User: An aspartate met by three antibody arginines stands out at this site on a DUF86 domain-containing protein from Actinomycetes.

Target: MSRSVSDRLRDILDAIDRCLAYQESMLSTDAALAGMAQDAVLRNIGVIGEAVNHLPADLAGRHPEIDWAAIVGMRNIVVHEYFRVEAATLADVLDTDLR

Starting antibody Fv: VH: QVQLQESGPGLVKPSETLSLTCSVSGASIRYYVWIWIRQPAGKGLEWIGRFRYRRTPSYNPSLRSRVTMSVDTSKNQFSLKLTSVTAADTAVYYCARRPTTPEYGPALDYWGQGTLVTVSS VL: DIQMTQSPATLSASVGDRVSITCRASQSNGDFLAWYQQKPGKAPKLLIYKASNLQSGVPSRFSGSGSGSEFTLTISSLQPDDFAIYYCQQEIFGRITFGQGTKVEIK

Predicted starting complex, target first:
């Protein structure tokens, strides 16, 4: 059964909340916590980007204050299994693009 | 219709600060991503920085220590400052716009006409 | 180290020729790639967005293909107006990168 626009918006908001909740932990001196937080943020960026890709184009256009292209671009990069993103770079992108 | 236009001094002395302004009409500076790019004569395009309203700018790492971007929402303008210039900073400077919708990907859909800045004594 | 590498650097061709320019990205970003045309003394003009989509007002002889790390701009039948420099462009985590450019000139 296909997901509604409302369900996809809810998925986006939930994933954003999780990214912001984990942001500080990504920079932890505890390597295990930092690694888990980074993996969780990367997964949730994937969820956000996929949900954005399925939104009607006119909905994204009605909210031009949000950089939807940057979100989908981040998703495209982070799903590539051969590359890892530095935590500091990812934290900066979260502050710049998701807030 | 959207138009971008660069303005500022065409001649800047070495070690001084290059200052440029991009005036935007037909779109609000509060939306979109706004970009500075330069091109030395006979050479390729070099990104300088990008800015989105109420967000921290991103800068080319090779220029980051000398570059500041700012915005004046009341005039619908954004600006570039590049400090401690040398002859290597002589170039045509462009402002440009990127839409925030993913439909266009990374594309810069509108560009200014460009303004030549010469760094010379 | 993010780089966009175009080939060839210079392409000599005749009116009516089919020409192709390749762009290789050091970092994969799906189909998020743009192509521009620049004539002497002018700003670059957007031709292709998102790898394969033709910008409004661009002739249908231009086409783009590819995804991931390798992309191609094709002009199916070269016209006098098409002798220019062509650039590819990508954005990776807020960093905008252009290829070095390909000059298409008269043979």
């Amino acid at each position: 059964m296909s997901r509604s626009v409302s369900d996809r918006l809810r998925d986006i908001l939930d994933a954003i909340d999780r990214c912001l909740a984990y942001q500080e932990s990504m920079l932890s001196t505890d390597a295990a916590l930092a690694g888990m937080a980074q993996d969780a943020v990367l997964r949730n960026i994937g969820v956000i980007g996929e949900a954005v890709n399925h939104l009607p184009a006119d909905l994204a256009g009605r909210h031009p204050e949000i950089d939807w292209a940057a979100i989908v671009g981040m998703r495209n990069i982070v799903v590539h299994e051969y590359f890892r993103v530095e935590a500091a770079t990812l934290a900066d992108v979260l502050d710049t693009d998701l807030r | 219709q959207v138009q971008l236009q660069e303005s500022g001094p065409g001649l800047v002395k070495p070690s001084e600060t290059l200052s440029l302004t991009c005036s935007v009409s037909g779109a609000s500076i509060r939306y979109y991503v706004w970009i500075w790019i330069r091109q030395p004569a006979g050479k390729g395009l070099e990104w300088i920085g990008r800015f989105r309203y109420r967000r921290t700018p991103s800068y080319n790492p090779s220029l980051r220590s000398r570059v500041t971007m700012s915005v004046d929402t009341s005039k619908n303008q954004f600006s570039l400052k590049l400090t401690s210039v040398t002859a290597a900073d002589t170039a045509v400077y462009y402002c440009a716009r990127r839409p925030t919708t993913p439909e266009y990907g990374p594309a810069l859909d509108y560009w200014g006409q460009g303004t030549l800045v010469t760094v010379s004594s | 180290d993010i780089q966009m590498t175009q080939s060839p650097a210079t392409l000599s061709a005749s009116v009516g020729d089919r020409v192709s320019i390749t762009c290789r990205a050091s970092q994969s970003n799906g189909d998020f790639l743009a192509w521009y045309q620049q004539k002497p003394g002018k700003a670059p003009k957007l031709l292709i967005y998102k790898a394969s989509n033709l910008q409004s007002g661009v002739p249908s002889r231009f086409s783009g293909s590819g995804s991931g790390s390798e992309f191609t701009l094709t002009i199916s039948s070269l016209q006098p107006d098409d002798f220019a420099i062509y650039y590819c462009q990508q954005e990776i985590f807020g960093r905008i990168t252009f290829g070095q450019g390909t000059k298409v000139e008269i043979k």

How should I read the mutations?

Advisor: Structures and binding changes alike are computed, with no confirmation by measurement. Each step is built on and compared with the best design so far. Numbering is sequential along each chain.

User: Light-chain I92 rests against target I77. Does I92V leave affinity intact?

Advisor: Yes, predicted affinity is intact. Valine still reaches I77, so the extra methyl seems dispensable. Without a gain, the starting design stays.

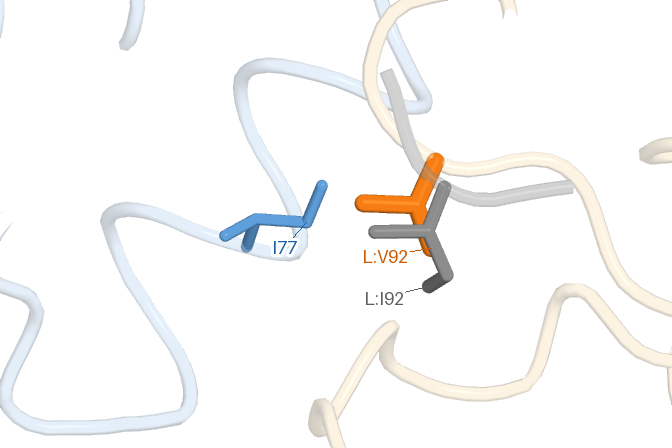
Light-chain I92V beside target I77, with the old side chain gray, the new one orange and target residues blue. In every panel, a dashed line is a polar contact in that particular model; the text counts only contacts that most of the models share.

User: Light-chain Q27 grazes target I77 and F83. Is Q27W tolerated?

Advisor: Yes, and predicted affinity even improves, so it is kept. Tryptophan lies against target I77, E81 and R84, probably covering surface that glutamine leaves open. Light-chain S26 and S28 also gain hydrogen bonds to the target.

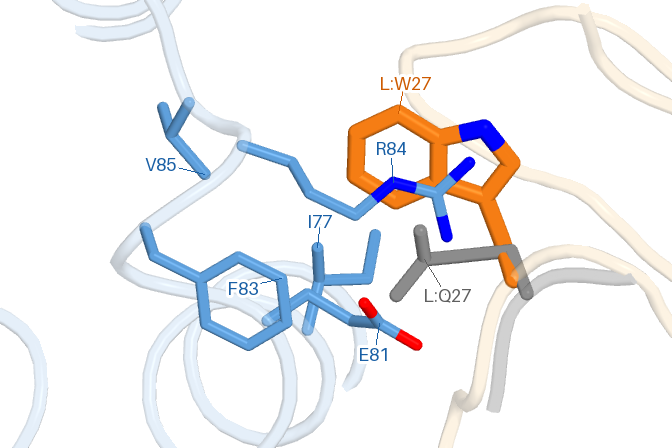
Light-chain Q27W with target I77, E81, F83 and R84.

User: Heavy-chain Y31 contacts target P64 and E65. Is Y31F likely to make the binder stickier?

Advisor: No, binding is predicted to be unchanged, and tyrosine stays. Phenylalanine keeps both contacts, suggesting the hydroxyl adds little.

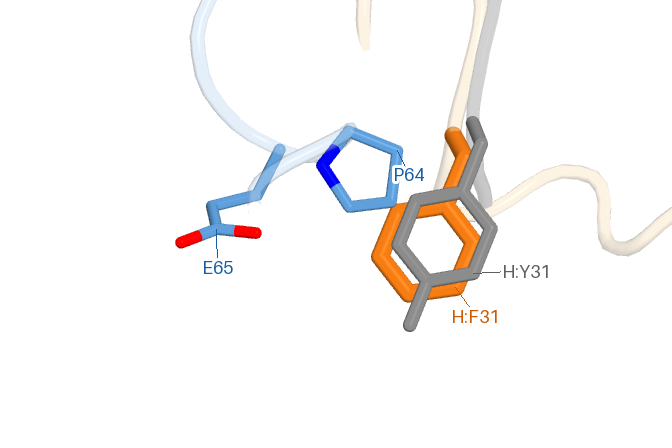
Heavy-chain Y31F with target P64 and E65.

User: Light-chain F32 sits on target V72 and G73. How does F32K compare with the best design so far?

Advisor: It falls far short in the prediction, with no reliable placement on the target. A charged lysine probably suits this nonpolar patch poorly.

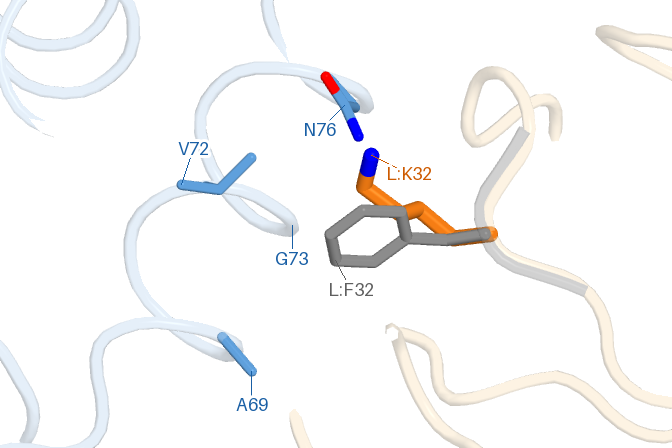
Light-chain F32K, overlaid on the earlier pose, near target V72 and G73.

User: Heavy-chain R98 forms a salt bridge with target D67. What follows from heavy-chain R98F + light-chain F32V, which also replaces the ring on target V72 and G73?

Advisor: Decline. The predicted loss is large, and the binding arrangement is uncertain. Losing the charge pair, the ring or both could be responsible.

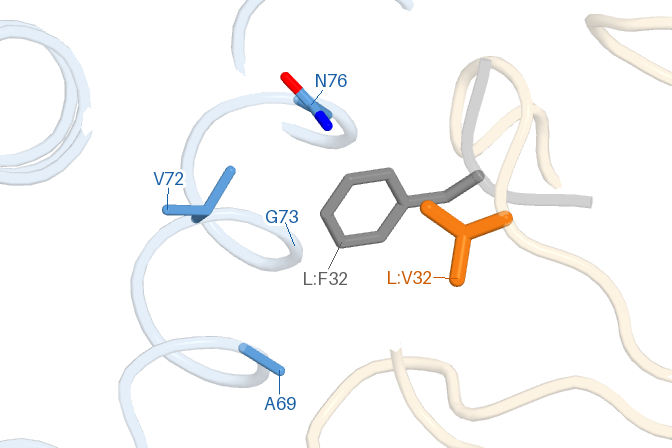
Light-chain F32V near target A69, V72 and G73.

User: Heavy-chain T100 hydrogen-bonds to the target backbone at P64 and I66 and touches D67. Does T100Y do anything to binding?

Advisor: Not really, it is modelled as neutral, so threonine stays. Tyrosine bonds to target G61's backbone instead. Backbone-to-backbone bonds with target W68 and A69 persist, perhaps explaining the tolerance.

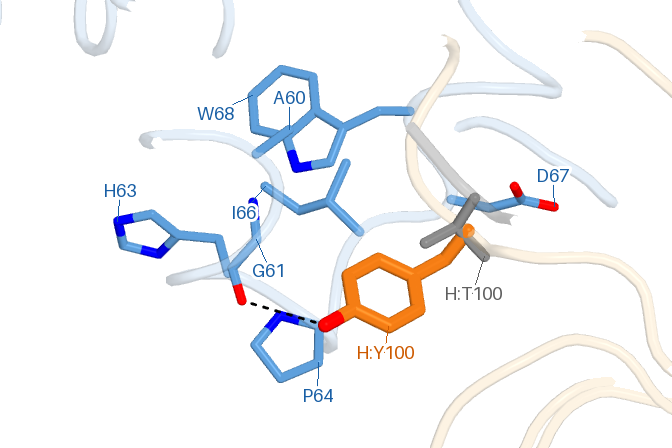
Heavy-chain T100Y with target G61, P64, I66 and W68.

User: Heavy-chain Y32 brushes target P64, heavy-chain R52 meets target E65 and D67, and heavy-chain P102 touches target W68 and V72. Light-chain S28 contacts target H80 and E81. Does affinity survive heavy-chain Y32F + R52S + P102R + light-chain S28N?

Advisor: No, predicted affinity drops sharply. No dependable complex emerges, so contacts cannot show which mutation is responsible.

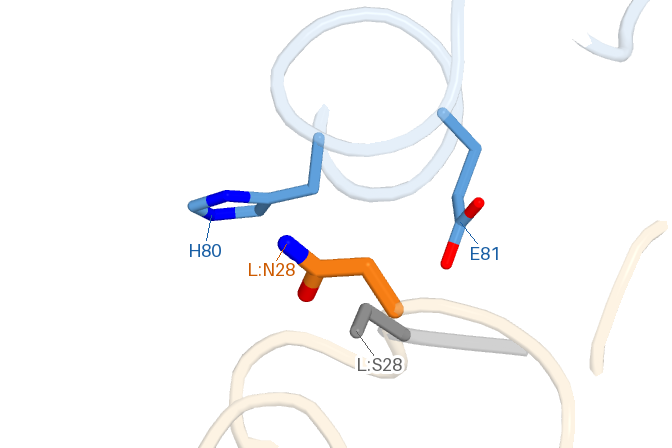
Light-chain S28N, overlaid on the earlier pose, near target H80 and E81.

User: Heavy-chain R52 bonds to target E65's backbone and leans on D67. Is R52K tolerated?

Advisor: Yes, with predicted affinity unchanged, so it is not adopted. Lysine preserves both interactions, suggesting that another long, positive side chain can serve.

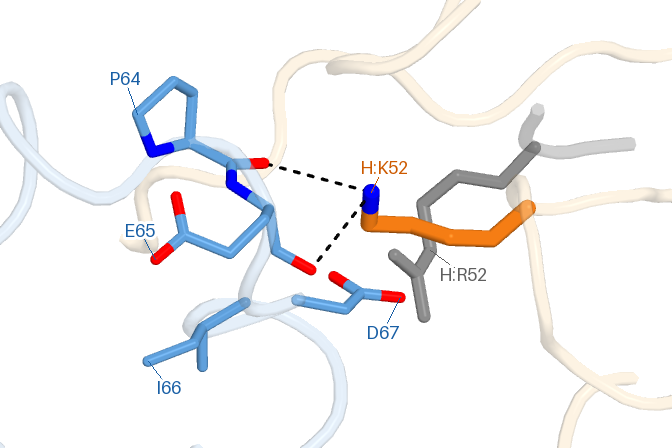
Heavy-chain R52K with target E65 and D67.

User: Back at light-chain I92, against target I77, is I92Y likely to be stickier?

Advisor: No, it is predicted to be less sticky. Tyrosine still touches I77, but light-chain S28 and N29 lose hydrogen bonds to target E81 and N76. The bulky ring may disturb that neighbouring loop.

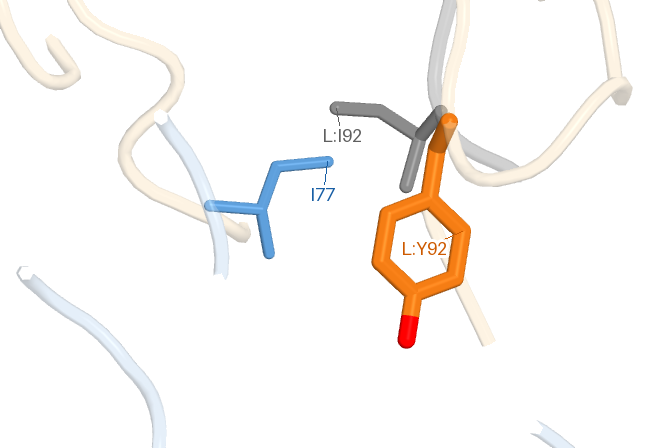
Light-chain I92Y beside target I77.

User: Light-chain W27 covers target I77, E81 and R84, while light-chain G94 has no stable contact. How does light-chain W27Q + G94R compare?

Advisor: Its predicted affinity falls short. Arginine gains a salt bridge to target D92 and a hydrogen bond to T96, but glutamine keeps only E81. Losing tryptophan's coverage apparently outweighs those gains.

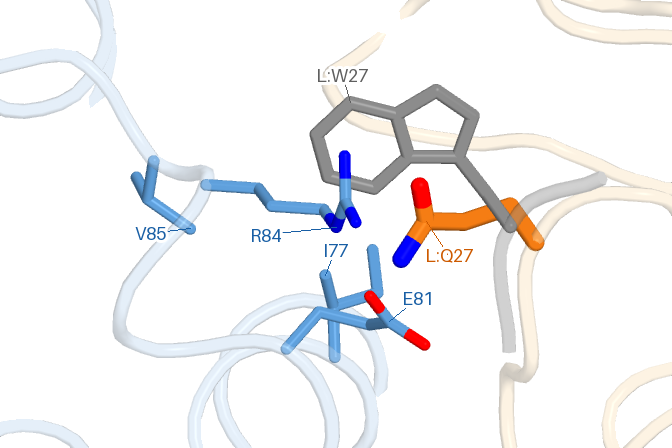
Light-chain W27Q with target I77, E81 and R84.

User: Heavy-chain P99 skims target A69. What comes of heavy-chain P99G + light-chain W27Q, removing the same tryptophan?

Advisor: Decline, by prediction. Glycine hardly reaches A69 either, and glutamine again gives up target I77 and R84. The shared reversion is the likely cause.

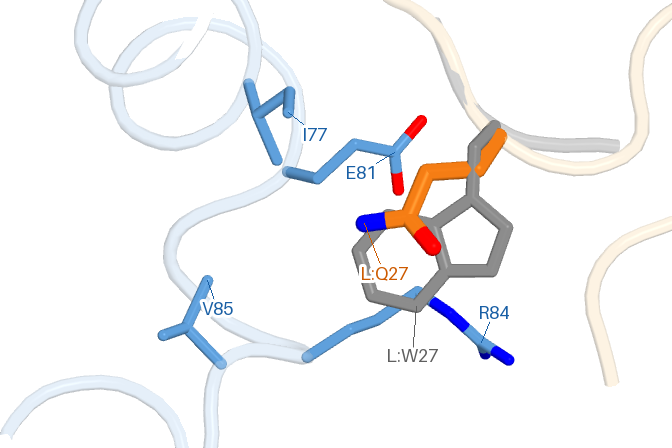
Light-chain W27Q against target I77, E81, R84 and V85.

User: Heavy-chain Y32 grazes target P64, heavy-chain T100 bonds to the target backbone, and light-chain S28 and I92 meet target E81 and I77, respectively. Does heavy-chain Y32R + T100V + light-chain S28A + I92L affect binding?

Advisor: Yes, it weakens predicted binding. Arginine remains peripheral and leucine keeps I77, but valine and alanine cannot make the old side-chain hydrogen bonds. That may matter, though no mutation is isolated.

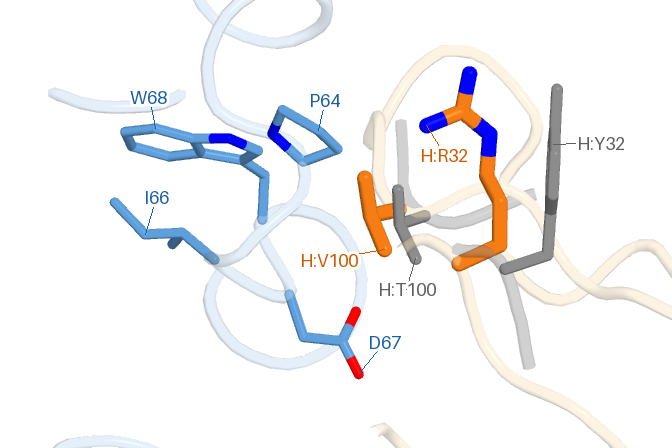
Heavy-chain Y32R + T100V with target P64, I66 and D67.

User: Heavy-chain R55 now scarcely reaches target T96, and light-chain S28 touches target H80 and bonds to E81. Does heavy-chain R55P + light-chain S28R leave affinity intact?

Advisor: Predicted affinity actually increases, and both are carried forward. Proline settles against T96, while the new arginine forms a salt bridge with E81 and bonds to H80's backbone. Charge pairing plausibly helps, but either mutation could contribute.

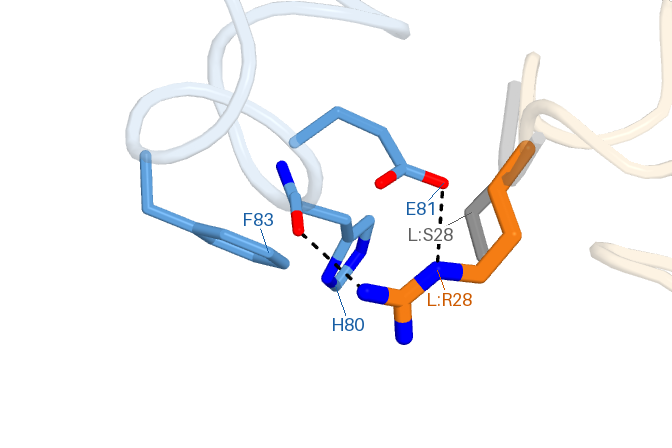
Light-chain S28R with target H80, E81 and F83.

User: Heavy-chain R50 pairs with target D97, heavy-chain P99 skims target A69, and heavy-chain P102 touches target W68 and V72. Light-chain N29 bonds to target N76. Is heavy-chain R50K + P99L + P102I + light-chain N29L tolerated?

Advisor: No, much of the predicted affinity is lost, with no trustworthy structure to inspect. Removing two prolines might loosen their loop, and leucine cannot replace asparagine's hydrogen bond.

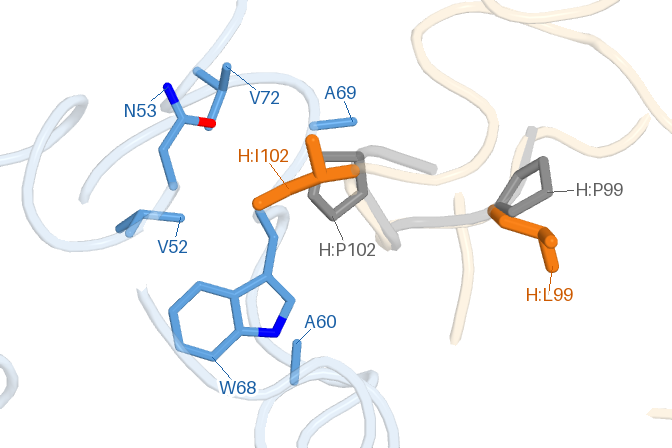
Heavy-chain P99L + P102I near target W68, A69 and V72.

User: Heavy-chain R50 and P102 have those same contacts, heavy-chain G105 brushes target A69, and light-chain F93 nestles among target I77, V85, T89 and V93. Is heavy-chain R50S + P102D + G105H + light-chain F93L likely to be stickier?

Advisor: No, it is predicted to be far less sticky and cannot be placed reliably. Removing a positive charge and adding a negative one may suit this acidic site badly, though the four effects cannot be separated.

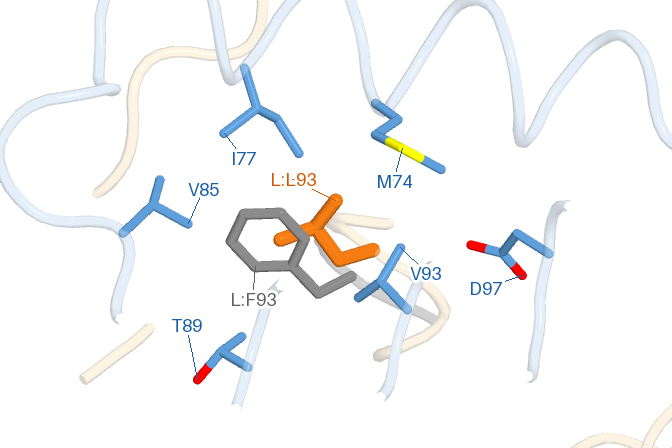
Light-chain F93L, overlaid on the earlier pose, near target I77, V85, T89 and V93.

User: How does heavy-chain P102V + light-chain F93V compare, changing only the proline on target W68 and V72 and the ring in that cluster?

Advisor: It is predicted to fall short. The heavy-chain valine keeps both contacts, but the light-chain valine reaches only target M74 and T89. It probably underfills the hydrophobic patch.

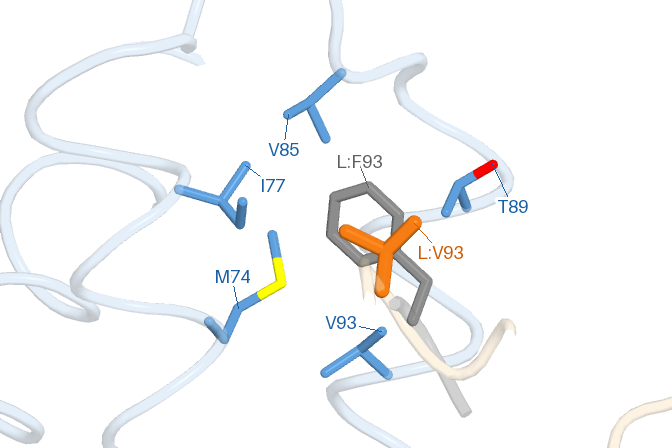
Light-chain F93V with target M74, I77, V85, T89 and V93.

User: Light-chain R28 pairs with target E81, and light-chain F32 covers target A69, V72 and G73. What verdict describes light-chain R28L + F32Y?

Advisor: Decline, as computed. Tyrosine keeps its packing and adds a bond to A69's backbone, while leucine loses the salt bridge and the bond to target H80. Those losses are a plausible cause, though tyrosine may share responsibility.

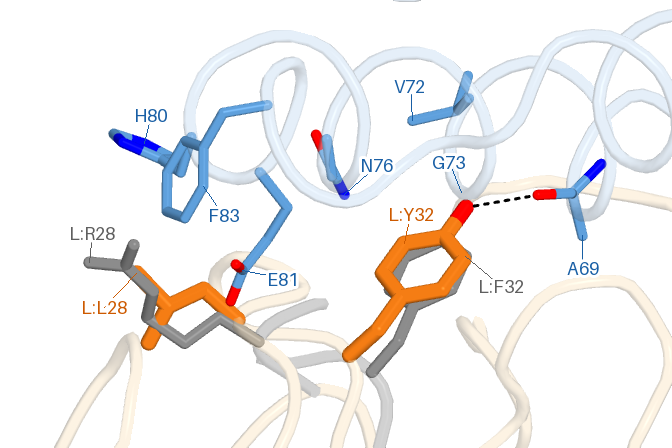
Light-chain R28L + F32Y with target A69, V72, H80 and E81.

User: Heavy-chain Y31 contacts target P64 and E65, heavy-chain T56 and S58 graze target T96, and heavy-chain P102 touches target W68 and V72. Does heavy-chain Y31D + T56R + S58Y + P102H change binding at all?

Advisor: Yes, it strengthens predicted binding, and all four are kept. Arginine forms a salt bridge with target D92, while tyrosine lies on T96 and hydrogen-bonds to D97. Aspartate retains only P64, and histidine keeps W68 and V72. The new contacts with acidic residues may explain the gain, but no single mutation can be credited.

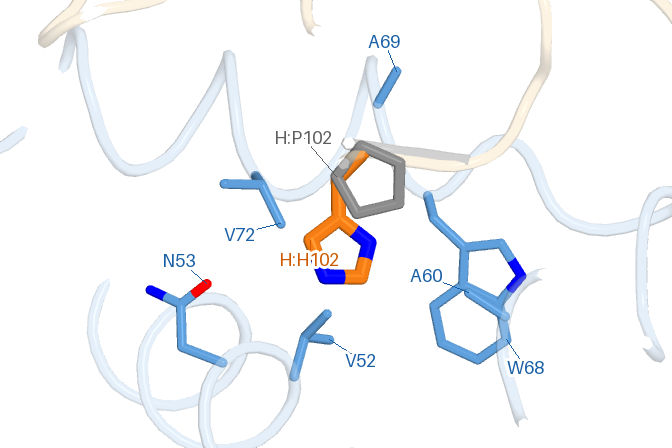
Heavy-chain P102H with target W68, A69 and V72.

User: Which design is best overall?

Advisor: It carries heavy-chain Y31D + R55P + T56R + S58Y + P102H and light-chain Q27W + S28R. It is predicted to bind far better than the start, with moderate confidence in the modelled interface.

Final sequence: VH: QVQLQESGPGLVKPSETLSLTCSVSGASIRDYVWIWIRQPAGKGLEWIGRFRYRPRPYYNPSLRSRVTMSVDTSKNQFSLKLTSVTAADTAVYYCARRPTTHEYGPALDYWGQGTLVTVSS VL: DIQMTQSPATLSASVGDRVSITCRASWRNGDFLAWYQQKPGKAPKLLIYKASNLQSGVPSRFSGSGSGSEFTLTISSLQPDDFAIYYCQQEIFGRITFGQGTKVEIK

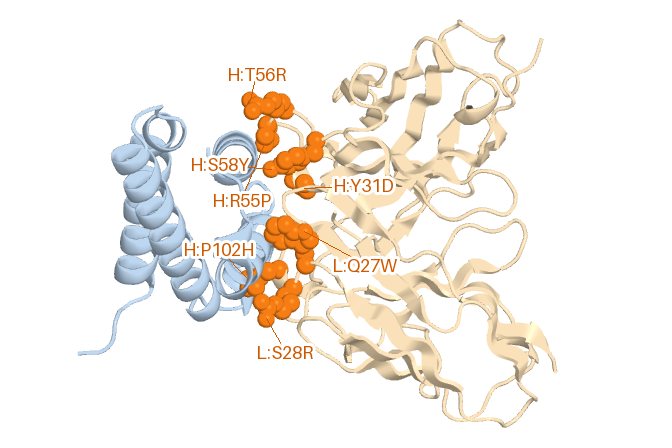
The final complex, with the target pale blue, the binder pale orange and side chains that differ from the start as orange spheres.

User: What does this target want from a binder?

Advisor: The predictions favor positive side chains facing its acidic residues: heavy-chain R50, R52 and R98 around target D67, heavy-chain R56 at target D92, and light-chain R28 at target E81. They also favor aromatic rings at light-chain 27, 32 and 93, covering the largely nonpolar surface around target V72, I77 and V93. Of the gains, only light-chain W27 is established by a single mutation.

Heavy-chain P55 and Y58 cover target T96, while heavy-chain 100 pairs with the target backbone and accepts threonine or tyrosine. The predictions argue against lysine at light-chain 32 and tyrosine at light-chain 92, where isoleucine or valine suffices. They also disfavor combinations that shrink the light-chain rings or remove salt bridges.